Target, a SpoOB alpha-helical domain-containing protein from Alkalibacillus: MNTSEFLQWLRLYRHDLMNDLQIIQGYATMGKYDKSNEKINQLTERLKDERLLQALNADQFAYWLLTLSLAEKQLEVTYDIDVEQSNLSSIDQQMKTDSENIIERLFKHINEYEIKPIHIVVSGHKSILLSFEIALKKDQHEVFMNDLTFNGKLQDKTSENESLKLTIEYIN

Starting design, a 66-residue minibinder: MPKLIRFLEEFLEYIYSQFLAYFRKKISDSGDEESYDVIDSAFRADYKEIMKKLKEILRILKEKRR

This is the structural model for those sequences.
């Protein structure tokens, strides 16, 4: 990423955050305090997840995920971090590379007008699990998985009518 | 409400610190110090604007507290 691309990333991040704060302020100004508080709680929960993501000591993966969630308009990215007190630096690049390959494959299965939810979970302790739940119709799952390999170990693949869930295991 | 505002301030300061450190390392490796100054100034301006907005929200909520 060059300087111009990073400055554009900063503008996206600032705009996203300021939009949330303006919504909070708008409800408060209109006297709609229950809605203002609801939005405050939503932002607080997102900030908790962002703090947990950055605490993994997996800077390449964290930067990739934050960039994906802010920049990719065709993806509705959500994530959960359920890992505490772990240093993931030894598997950082493996997690990033596997994640990039999954997303690159996903873009081959969506057209430019589709918006796809994707949910990403990092969990575990000594054995780290990285899960992707992707909105894909079942008839796409075999083609999606064809020749797809991982640096981690594919622990589980759950194929349902409208979703594919992949779980990759890494030894930390 | 005061706990939420404190949490937001702490998180934003943390995010600022982490992104600045990450980006400084990348620019230092390339030797492009002018780009670092531009990015640092942009981030500081954004941080100041965000903090100003937080203070405005706090003022509105305190006035409603009666």

The site lay along the target's helices, where nonpolar residues such as F6, L10, L17, L21, I40 and L47 ran beside polar ones such as R14, Q25 and R51. The binder laid two helices against it. All structures and effects on binding here were computed, and none was tested by experiment. Each mutant changed the binder and was compared with the running best, initially the starting design.

## Mutant 1: I57K + I60L

I57K + I60L was far less likely to bind, by the model, and was dropped. In the binder's second helix, I57 had packed against target L21, I24 and Q25, and I60 against Q25 and A28. The mutant had no reliable pose. Burying a charged lysine in a greasy patch seemed the likelier problem, but the changes were not separated.

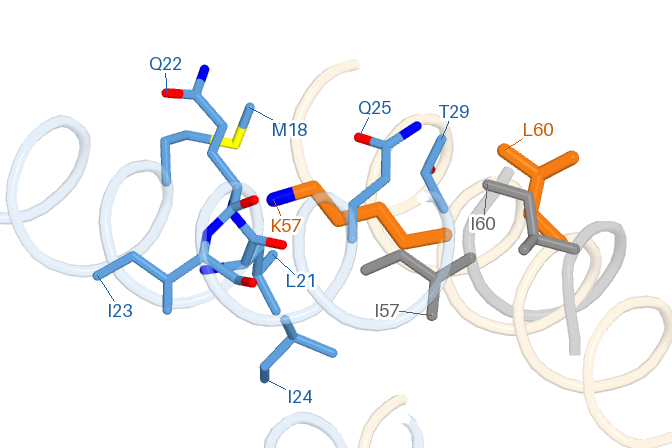
I57K + I60L, laid onto the earlier pose near target L21, I24 and Q25, with old side chains gray, new ones orange and target residues blue. The close-ups each come from a single predicted structure, whose polar contacts are dashed; the description keeps to bonds found in a majority of the models.

## Mutant 2: D46N + K64I

D46N + K64I was predicted to bind more weakly and was not kept. Binder D46 had formed a salt bridge with target R14, whereas the neutral asparagine only rested against it. Position 64 touched target Y33 as either lysine or isoleucine. The lost charge pair was a plausible cause, though K64I may have contributed.

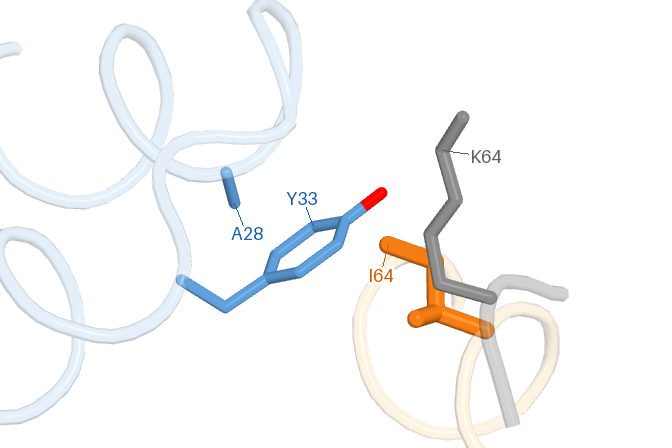
K64I beside target A28 and Y33.

## Mutant 3: L4F

L4F left predicted binding about the same. Near the start of the first helix, binder L4 had touched target I40, and the larger ring also reached L21 and L43. There was evidently room for it, but the added contact brought no clear benefit, so leucine stayed.

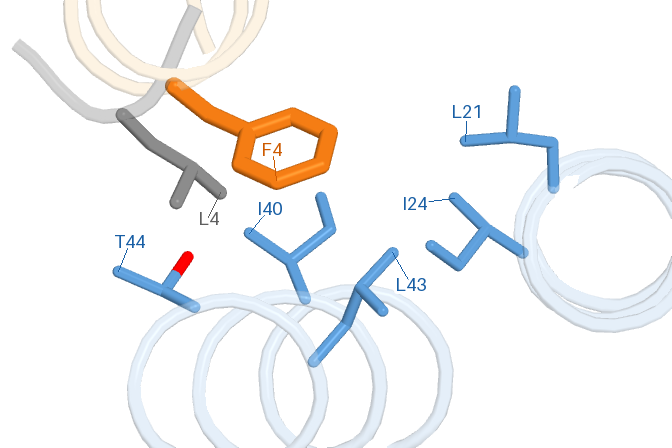
L4F among target L21, I40 and L43.

## Mutant 4: F19L + K25R

With F19L + K25R, the design was predicted to bind much more tightly and became the running best. Binder F19 had packed against target W9, and leucine reached both W9 and Y13. Binder K25 had no steady partner, while arginine formed a salt bridge with target D59. Along the same helix, binder L8 and F11 picked up target T44, and binder L12 picked up L47.

A smaller side chain may have seated the helix better against the aromatics, and the new charge pair may have helped. This mutant could not apportion the gain.

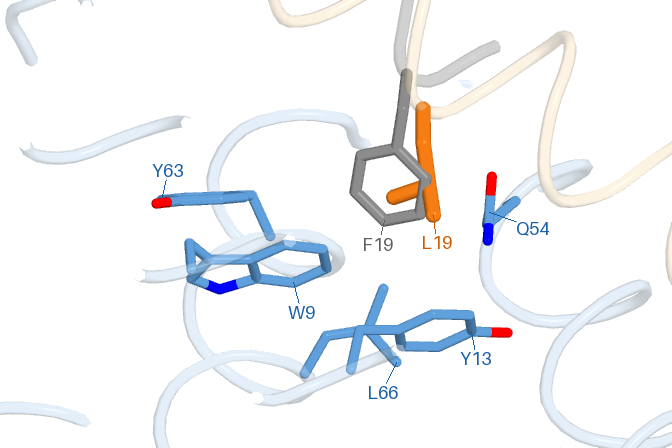
F19L next to target W9 and Y13.

## Mutant 5: F11D

F11D made binding more likely, by the model, and was carried forward alongside F19L + K25R. Binder F11 had lain across target T44, L47, K48 and R51. Aspartate kept only R51, but formed a salt bridge with it. Nearby, binder L8 gained target L47, and binder Y14 gained Q54 and A55. This positively charged stretch of the target apparently suited a small acid better than a bulky ring.

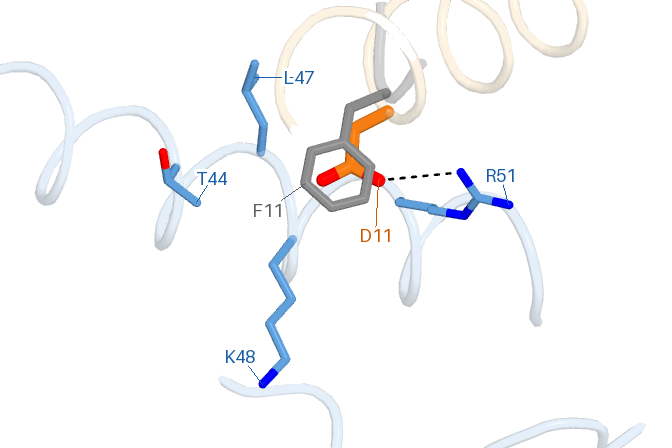
F11D with target T44, L47, K48 and R51.

## Mutant 6: I15L + F23Y

Predicted binding weakened with I15L + F23Y, so neither change was kept. Leucine 15 retained the isoleucine's contacts with target L47, E50 and R51 and added Q54. Binder F23 had nestled among target F6, W9 and Y63, but tyrosine kept only F6. Binder L8 also lost target L47, and binder Y14 lost Q54 and A55. The hydroxyl may have fitted the aromatic cluster poorly, or leucine's different branching may have shifted the helix.

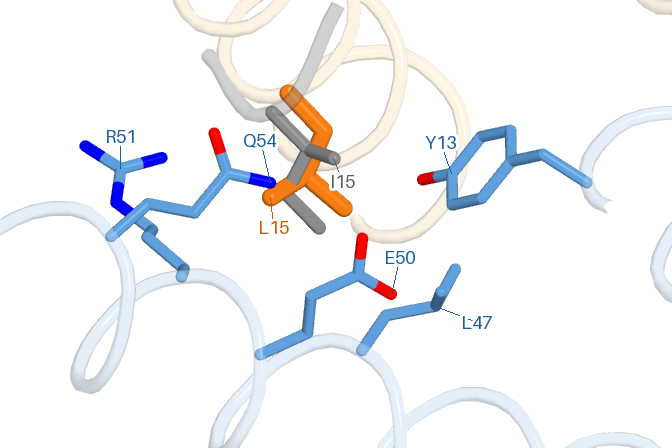
I15L near target L47, E50, R51 and Q54.

## Mutant 7: F23Y + I50Q

The model rated F23Y + I50Q far less likely to bind, and the running best stood. Binder F23 had occupied the aromatic cluster, while I50, in the second helix, had covered target L17 and L21. No dependable pose emerged to show new contacts. Both changes put polar groups into nonpolar spots, which may have weakened the hold of both helices at once.

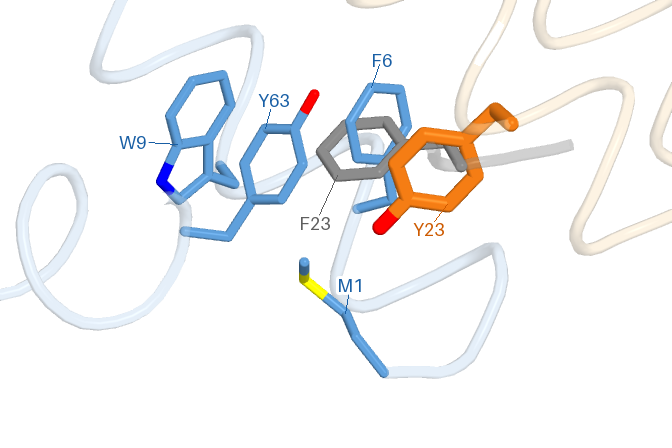
F23Y with target F6, W9 and Y63.

## Mutant 8: I50Q

On its own, I50Q was predicted to bind more weakly and was set aside. Glutamine still touched target L17 but lost L21, suggesting that an amide was a poor substitute for isoleucine against these leucines. The drop was smaller than in mutant 7, so F23Y appeared to have added a cost there.

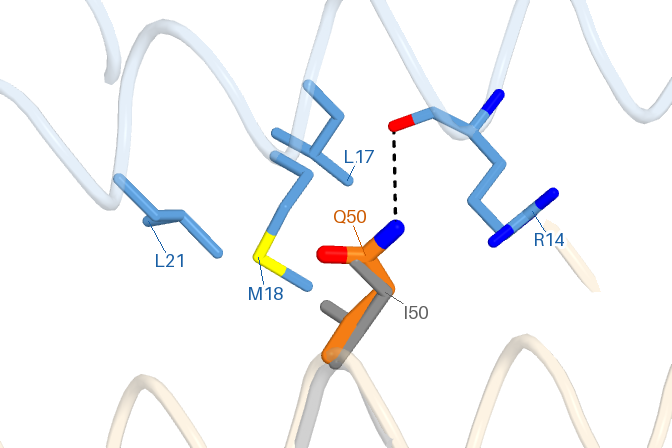
I50Q beside target L17 and L21.

## Mutant 9: Y22M

Y22M made no clear difference to predicted binding and was not adopted. Methionine packed against target D59 and Y63 just as binder Y22 had, so the ring seemed unnecessary. Binder L19 gained a backbone hydrogen bond to target Q54. Binder L8 and Y14 lost the same contacts as in mutant 6, which cautioned against blaming that earlier drop on those losses alone.

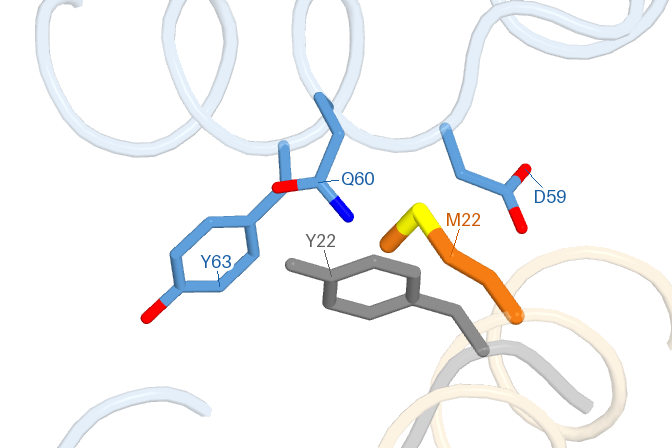
Y22M against target D59 and Y63.

## Mutant 10: K53I

K53I lowered the modeled likelihood of binding, so lysine stayed. Binder K53 had lain along target M18, L21 and Q25 and hydrogen-bonded to Q25. Isoleucine kept that packing and added Q22, but could not make the hydrogen bond. Binder I57 also lost target L21. Lysine probably suited this boundary by offering a carbon stem to the nonpolar residues and a polar tip to the glutamine.

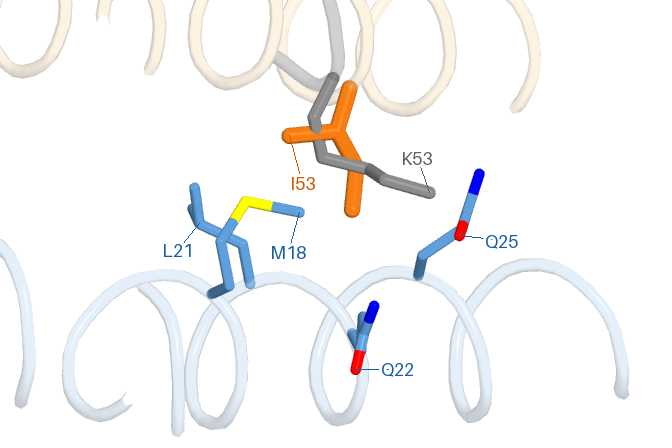
K53I among target M18, L21, Q22 and Q25.

## Mutant 11: I15L + I50Q

For I15L + I50Q, the prediction was much weaker binding, and the pair was dropped. Binder I15 had sat against target L47, E50 and R51, and binder I50 against L17 and L21. The mutant could not be placed with confidence. It fared worse than I50Q alone, implying that even swapping isoleucine for its isomer at 15 had a cost, at least with position 50 weakened.

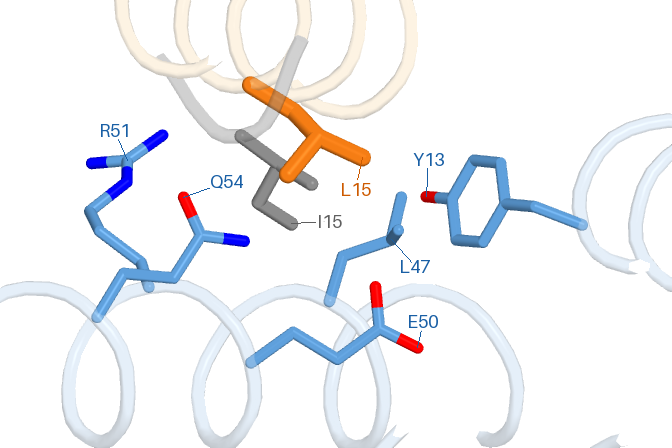
I15L with target L47, E50 and R51.

## Mutant 12: R25Q + E56S

R25Q + E56S was about as likely to bind as the running best, by the model, and did not replace it. Glutamine at binder position 25 lost the salt bridge to target D59 and found no steady partner. Serine 56 hydrogen-bonded to target Q25, as glutamate had. The bridge therefore looked dispensable, hinting that F19L mattered more in mutant 4, although neither of that mutant's changes was tried alone.

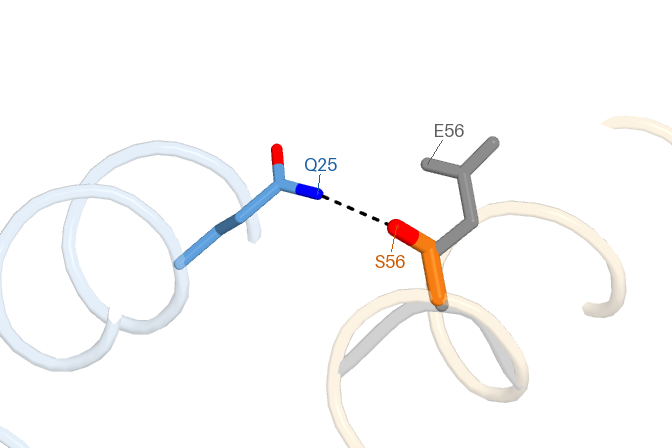
E56S next to target Q25.

## Mutant 13: L8E + L12M

Binding was predicted to be far weaker with L8E + L12M, and both leucines stayed. In the first helix, binder L8 had packed against target L43, T44 and L47, and L12 against L17 and L47. The model found no convincing pose. Unlike the aspartate at 11, this acid was placed at a largely nonpolar spot, where shedding its water would be costly. That made L8E the stronger suspect, without clearing L12M.

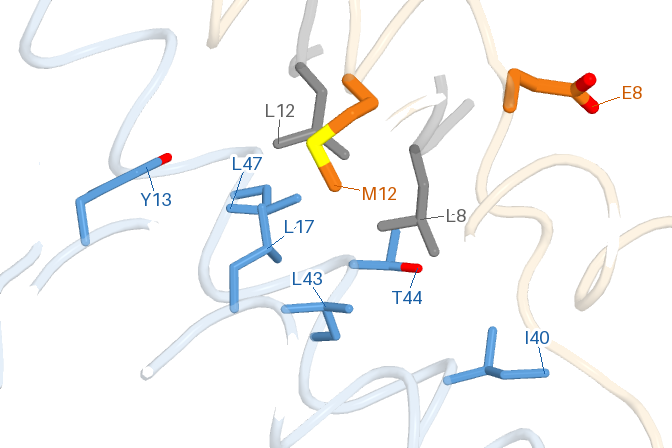
L8E + L12M, laid onto the earlier pose near target L17, L43, T44 and L47.

## Mutant 14: L61M + K64R

L61M + K64R had little effect on predicted binding and was not carried forward. Binder L61 had only grazed target A28, Y33 and I40, and methionine brushed S36 and N37 as well without packing firmly. Arginine 64 leaned on target Y33 as lysine had. This end of the second helix seemed loose enough to accept similar side chains.

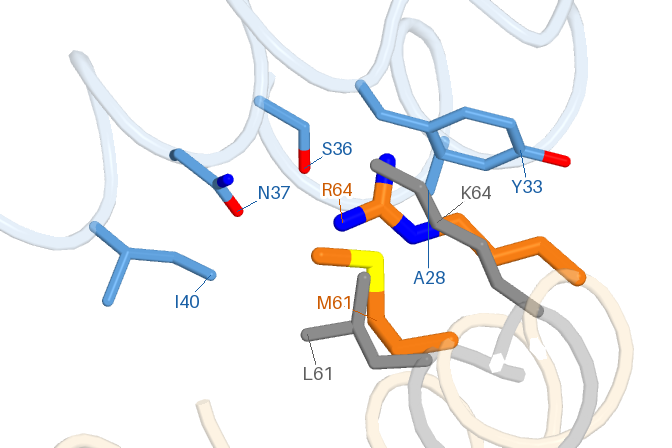
L61M + K64R near target A28, Y33, S36, N37 and I40.

## Mutant 15: I5W + I60Q

The modeled chance of binding held roughly steady with I5W + I60Q, leaving the running best in place. Tryptophan 5 packed against target I40, which isoleucine had hardly reached. Glutamine 60 traded packing on target Q25 and A28 for hydrogen bonds to Q25 and T29. Unlike position 50, this spot offered an amide polar partners, which may explain the tolerance, though the two changes could also have offset each other.

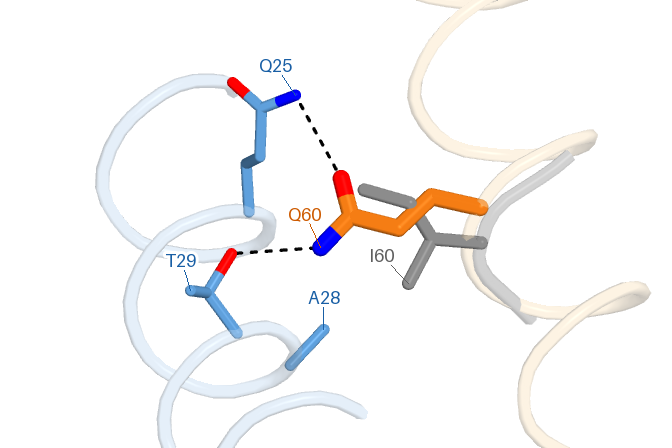
I60Q beside target Q25, A28 and T29.

## Mutant 16: I39V + E49R

I39V + E49R was predicted to bind about as tightly as the running best and was not kept. Binder I39 had packed against target T3, F6 and L7, while the shorter valine just skimmed T3. Binder E49 had formed a salt bridge with target R14. Arginine still touched target M18, but put a positive charge close to R14. Both changes looked unfavorable, and the contacts did not explain the unchanged outcome.

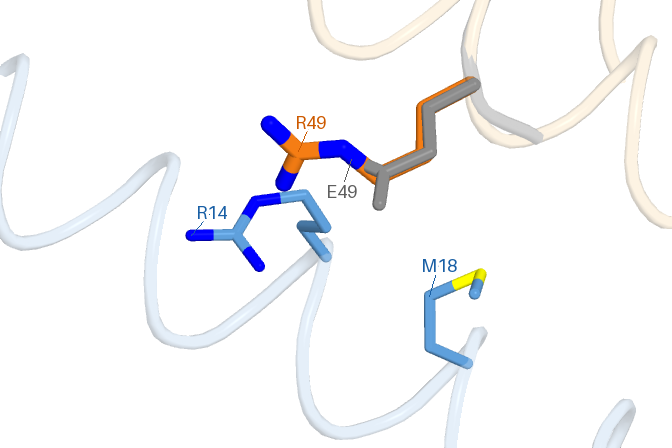
E49R near target R14 and M18.

## What the predictions favored

The best design overall carried F11D + F19L + K25R and was predicted to bind much more tightly than the start: MPKLIRFLEEDLEYIYSQLLAYFRRKISDSGDEESYDVIDSAFRADYKEIMKKLKEILRILKEKRR

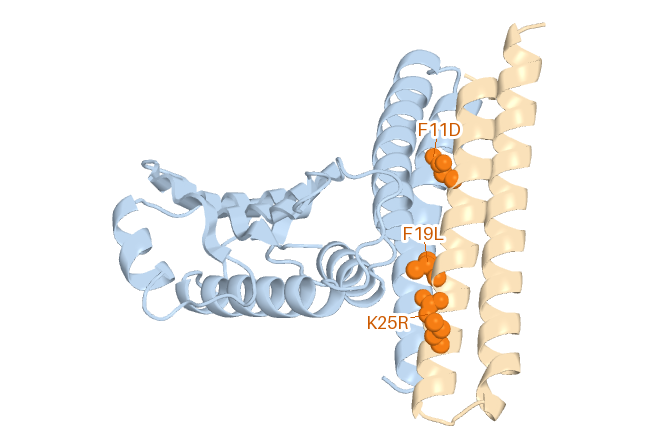
The final complex, with the target pale blue, the binder pale orange and the side chains at F11D, F19L and K25R as orange spheres.

The predictions favored a nonpolar core on both binder helices. In the first, that meant leucines at 8 and 12 and isoleucine at 15 around target L47, with leucine at 19 and phenylalanine at 23 against the target's aromatics. In the second, it meant isoleucines at 50 and 57 over target L21. Only position 50 was tested singly, and the rest of this evidence came from paired changes.

Around that core, the model preferred polar side chains with matching partners: aspartate at 11 for target R51, lysine at 53 for target Q25, and probably aspartate at 46 for target R14. Binder positions 4, 5, 22, 25, 39, 49, 56, 60, 61 and 64 accepted substitutions with little net effect in at least one mutant.

The changes to avoid, on these predictions, were charges or polar groups in the nonpolar core and the removal of the polar groups at 53 and perhaps 46. Added bulk alone, as at position 4, brought no predicted gain.